# Side-chain swaps in a minibinder against a helical backbone metal receptor

The target is a helical backbone metal receptor from Enterobacterales.

Target sequence: MKSFLNIAPHRSIWLAFSFLLYGFLYSFLYGFSAPLYAAASRVISLAPSTTELAYAAGLGDQLIAVSAYSDYPEAAKNLEQVADWQGINVERIIALKPDLILAWRGGNPQRPLEQLAALGIPIFYSDVKKVEDVAAELERLADYSPSPD

Starting binder sequence: SKELLMIIMRIAIALAFDKYVKSAIEELAEEKKKNGDGDGKPTEEEREAIYDRAMEFRDEMREELRRLQ

Computed backbone of the complex, before any changes:
């Protein structure tokens, strides 16, 4: 019979590992190694799909501008439009002072986004290749929501 | 859950709309360049027609999703 108790980890070793793991999770949770914007307050969505994604992730009350054809939920129709198929109104976006931009990687033009990123505005890139990606993006985007309870 | 699935499907419909519009505009622009037609950009009327068709398709998909509830 093997001495499985001799290969079992010492309790102090497991406590030390747990302590290090909690320290790592604690640092990650409080964002010292994460983006400065743990919760967003002024969000701009540059596509109809990212508008619906924002509402589903709990950021609806933080949206201050959307794209053309952002028609759901009904509240999105009341928001200022700063993007369409032709492009992105970079000057207006800067003037609105957003702290998060939601962009569709498949269609929003890259150069205006690079301009906005160069000014230090965080950009969440939506890049859905399959349906499962939507759920993952919802989870990722919900981290910017100011109190998920 | 059923509610989460409906949300995911609705977002997928919105993405299909976005992809359709982009693809249709790009195909029209490419055809115009081949034919030397204008500056290779869709006219306002052509863009509106593309969006109208995209919205019809999106509305049909949204209605079908409601029926699955």

All structures and binding outcomes here are computed predictions, with no measured affinities behind them.

## 1. A14L

In the binder's first helix, A14 lies against the target's S49 and E52. The predicted verdict on A14L is greatly reduced binding. The mutant cannot be placed on the target with confidence, probably because leucine needs more room than this site offers. The starting design remains the template, the best design so far.

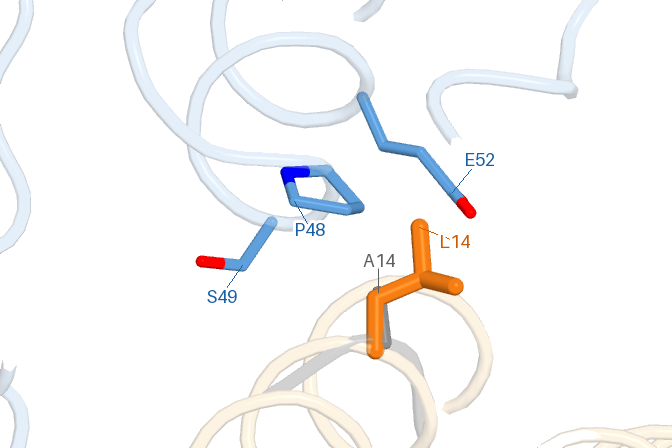
A14L is laid onto the earlier pose near target P48, S49 and E52, with the old side chain gray, the new one orange and target residues blue. In every panel, a dashed line is a polar contact in that particular model; the discussion ignores those that don't recur across predictions.

## 2. R62K

R62, in the binder's second helix, forms salt bridges with target E52 and D71. In terms of predicted binding, R62K is a step backward. Lysine keeps these bridges, but binder D59 now lies near the like-charged D71. Arginine's broad guanidinium group may span the acids better than a compact amine.

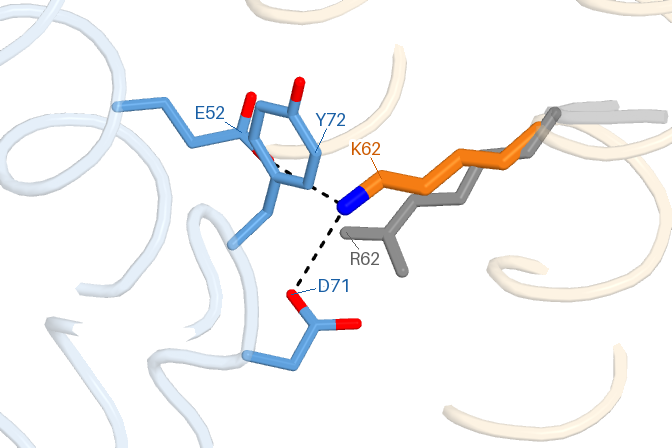
R62K is shown with target E52, D71 and Y72.

## 3. I11T

The binder's I11 rests against target E52, L53, V134 and L138. After I11T, the modelled interface is much less stable. Threonine reaches only L53 and V134, and being smaller and polar, it probably fills this largely hydrophobic patch poorly.

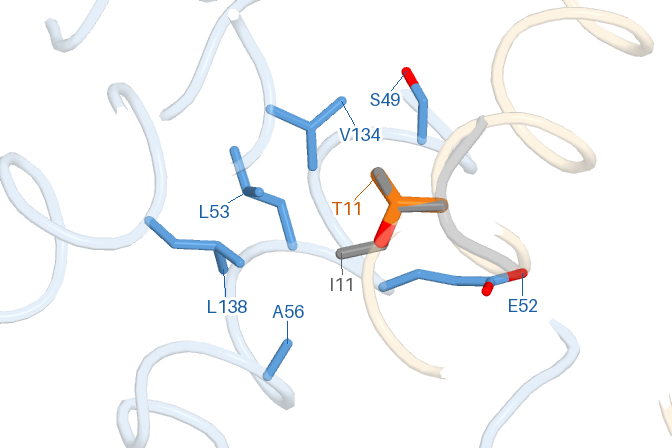
I11T is shown with target E52, L53, V134 and L138.

## 4. R62S

This swap puts serine in place of the binder arginine that bridges target E52 and D71. Think of R62S as a large downgrade to predicted binding. Serine makes no lasting contact, and binder L15 loses target W104. Set beside the milder lysine result, this suggests that charge and reach matter here.

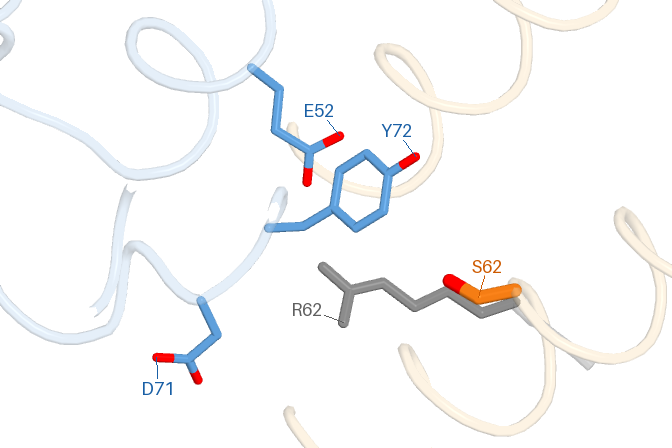
R62S is shown with target E52, D71 and Y72.

## 5. F17M

F17, on the binder's first helix, lies against target P48 and Y69. The complex bearing F17M is predicted to be looser than the template's. Methionine finds no steady partner, and the binder's L15–W104 contact and R62–D71 bridge to the target disappear. A flat ring probably suits proline and tyrosine better than a flexible chain does.

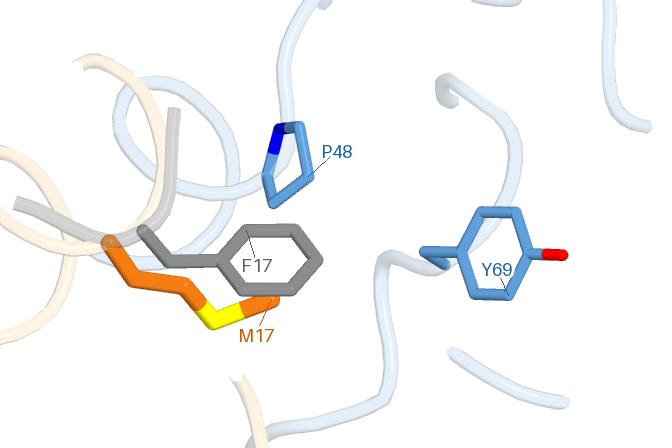
F17M is shown with target P48 and Y69.

## 6. R47A

R47, in the binder's second helix, leans on target W85. The R47A mutant's predicted affinity rises far above the template's. Alanine still touches W85, the binder's loop residue P42 joins it, and binder Y51 gains a hydrogen bond to the W85 backbone. Removing a long, charged chain may let the binder settle around the tryptophan. R47A is carried forward in the template.

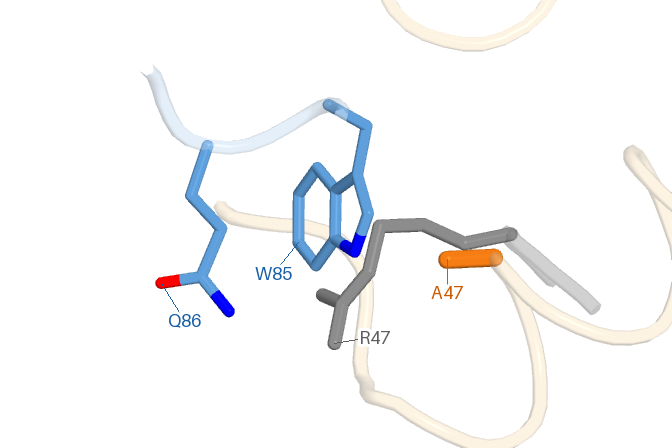
R47A is shown with target W85 and Q86.

## 7. A14H

Histidine now replaces the binder alanine facing target S49 and E52. The computed verdict on A14H is sharply reduced binding. Histidine keeps these neighbors and adds P48, so the contacts alone do not explain the loss. Together with leucine, it suggests that bulk fits badly here.

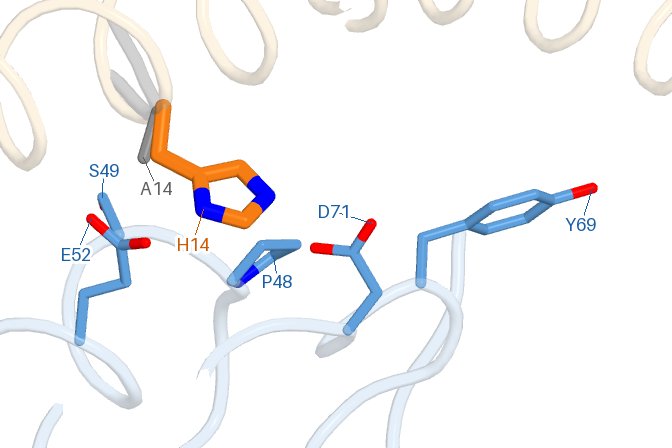
A14H is shown with target P48, S49 and E52.

## 8. R10V

R10, in the binder's first helix, forms a salt bridge with target E52 and touches Y72. For predicted binding, R10V is a step back from the template. Valine retains only Y72, while binder R62 loses its bridge to D71 and binder Y51 its hydrogen bond to W85. A hydrophobic contact apparently cannot replace the charge pairing.

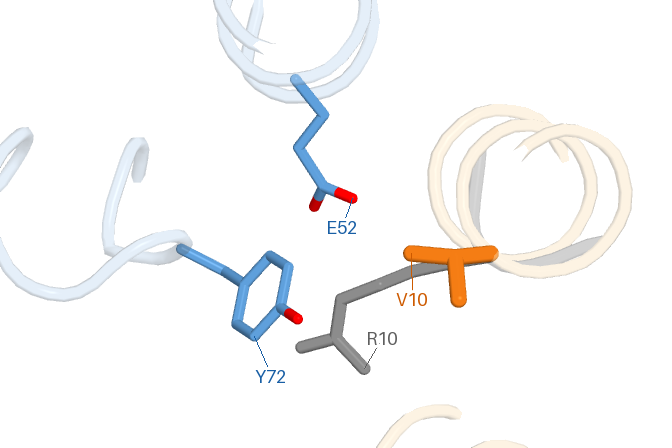
R10V is shown with target E52 and Y72.

## 9. R62K with A47 present

Lysine again replaces the binder's R62, partner of target E52 and D71, this time in the template carrying R47A. The modelled interface after this swap is much less stable. Lysine now bridges only to E52, and binder Y51 loses its hydrogen bond to W85. Arginine again seems better shaped to hold the acids together.

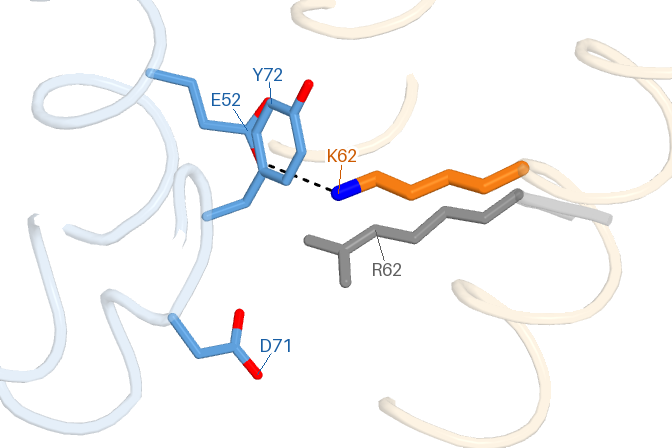
The repeated R62K swap is shown with target E52, D71 and Y72.

## 10. R58S

R58, in the binder's second helix, forms a salt bridge with target D71. Think of R58S as a major downgrade to expected binding. Serine has no lasting hold on the target, and binder D59 comes close to D71. The lost bridge and this like-charge approach probably both contribute.

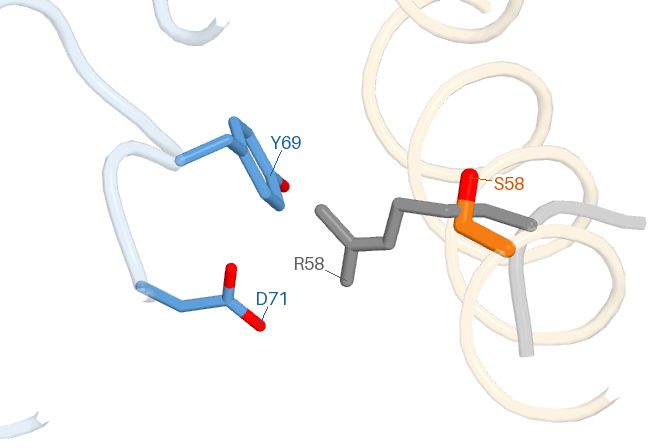
R58S is shown with target Y69 and D71.

## 11. R58E

This swap reverses the charge of binder R58, which pairs with target D71. The complex bearing R58E is expected to be looser than the template's. Glutamate sits near the target's E52 and D71, where repulsion is likely. Both swaps at this position point to a preference for positive charge, though the contacts do not explain why serine fares worse.

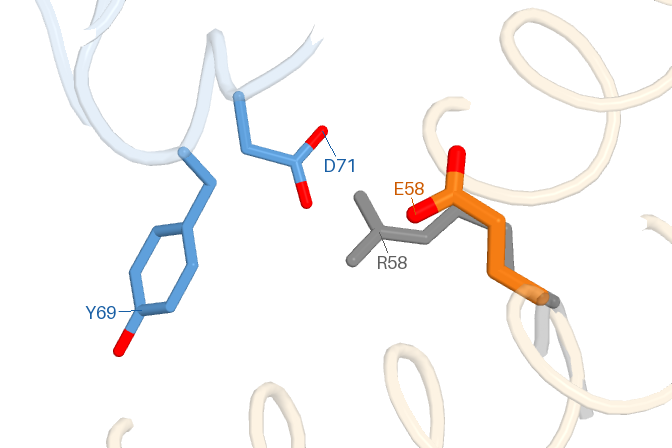
R58E is shown with target Y69 and D71.

## 12. P42K

P42, in the loop between the binder's helices, touches target W85. The P42K mutant's predicted affinity sinks far below the template's. Lysine makes no stable contact with the target. Proline probably provides both a nonpolar ring for the tryptophan and a restraint on the loop's shape.

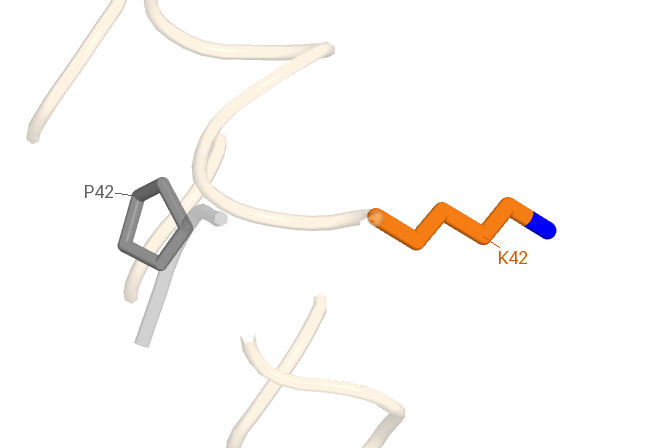
P42K is shown with the old binder laid onto the new pose and no target residue near enough to draw.

## 13. D18E

D18, in the binder's first helix, touches target P48 and W104 and hydrogen-bonds to the side chain and backbone of S49. The predicted verdict on D18E is improved binding. Glutamate keeps all this and also nestles against S49. Binder R10 adds packing with target E52, although I11 loses L138 and A14 loses E52. The extra methylene may let the carboxylate reach S49 more comfortably. D18E joins R47A in the template.

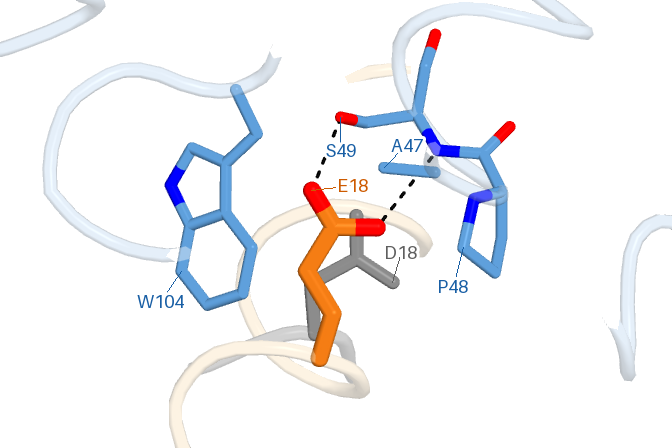
D18E is shown with target P48, S49 and W104.

## 14. I25Q

I25, in the binder's first helix, rests on target W85. In terms of computed binding, I25Q is a step backward. Glutamine only grazes the tryptophan, and its polar amide is probably a poorer match for the ring than isoleucine's branched hydrocarbon.

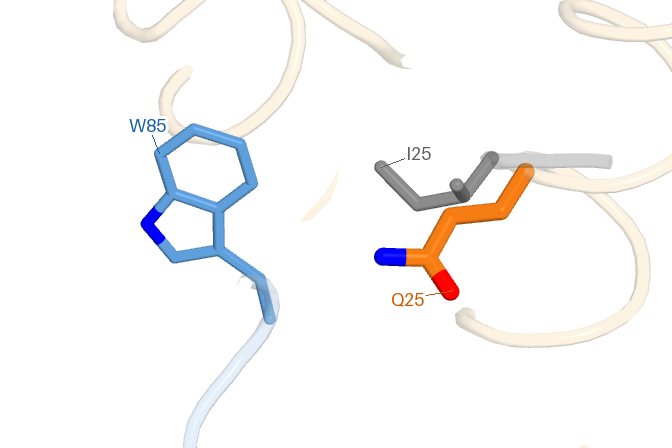
I25Q is shown with target W85.

## 15. K19W

The binder's K19 lies along target W104. After K19W, the modelled interface is about as stable as before. Tryptophan touches W104 and G106, and binder E44 gains a hydrogen bond to target Q86, but binder L15 loses W104. Gains and losses may cancel, and the template keeps lysine.

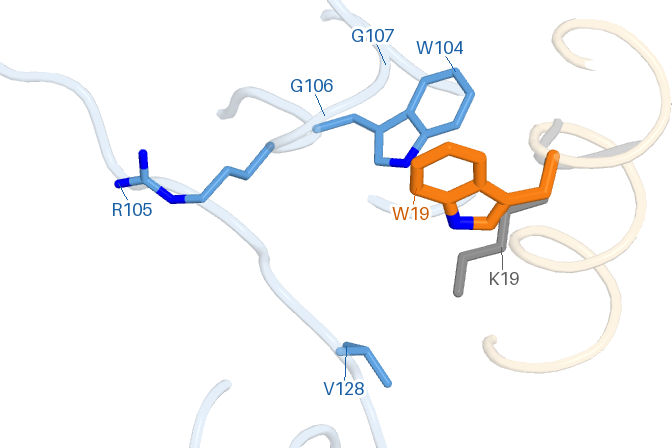
K19W is shown with target W104 and G106.

## 16. K22L

The binder's K22 touches target W104, G106 and G107. Think of K22L as roughly neutral for predicted binding. Leucine keeps only W104, which suggests that the glycine contacts add little or that leucine's hydrophobic surface makes up for them. The template is unchanged.

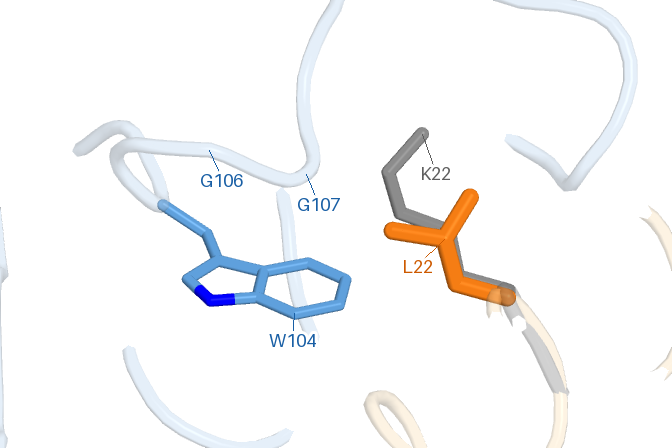
K22L is shown with target W104, G106 and G107.

## The best design and what the target wants

The best design carries R47A and D18E. Its interface is modelled with confidence, and it is predicted to bind far better than the starting design.

Final binder sequence: SKELLMIIMRIAIALAFEKYVKSAIEELAEEKKKNGDGDGKPTEEEAEAIYDRAMEFRDEMREELRRLQ

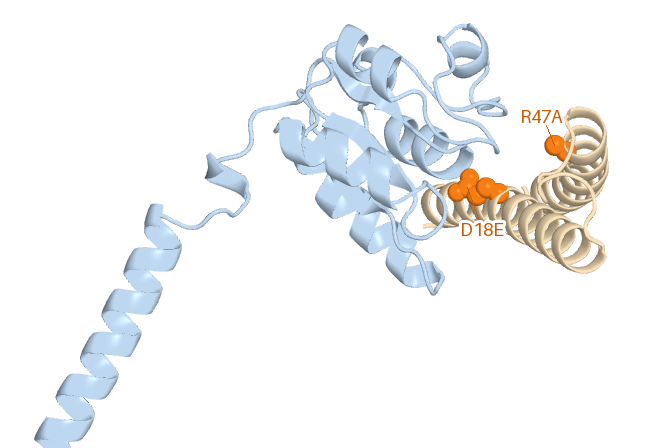
The final complex shows the target in pale blue, the binder in pale orange and the R47A and D18E side chains as orange spheres.

The predictions favor arginines at binder positions 10, 58 and 62, facing the target's acidic E52 and D71. Even lysine falls short at 62. Near target P48 and S49, they favor a small alanine at binder position 14, an aromatic ring at 17 and glutamate over aspartate at 18. Position 11 is best served by a hydrophobic side chain such as isoleucine against target L53 and V134.

Around target W85, the predictions favor nonpolar binder residues: isoleucine at 25, proline at 42 and alanine at 47. Positions 19 and 22, beside target W104, tolerate the hydrophobic swaps tried without gaining from them. Binder I8, L15, Y51 and M55 also touch the target but remain untested.

The changes to avoid, on these predictions, are bulk at 14, loss of positive charge opposite the acids, and polar replacements for the nonpolar residues at 11, 25 and 42.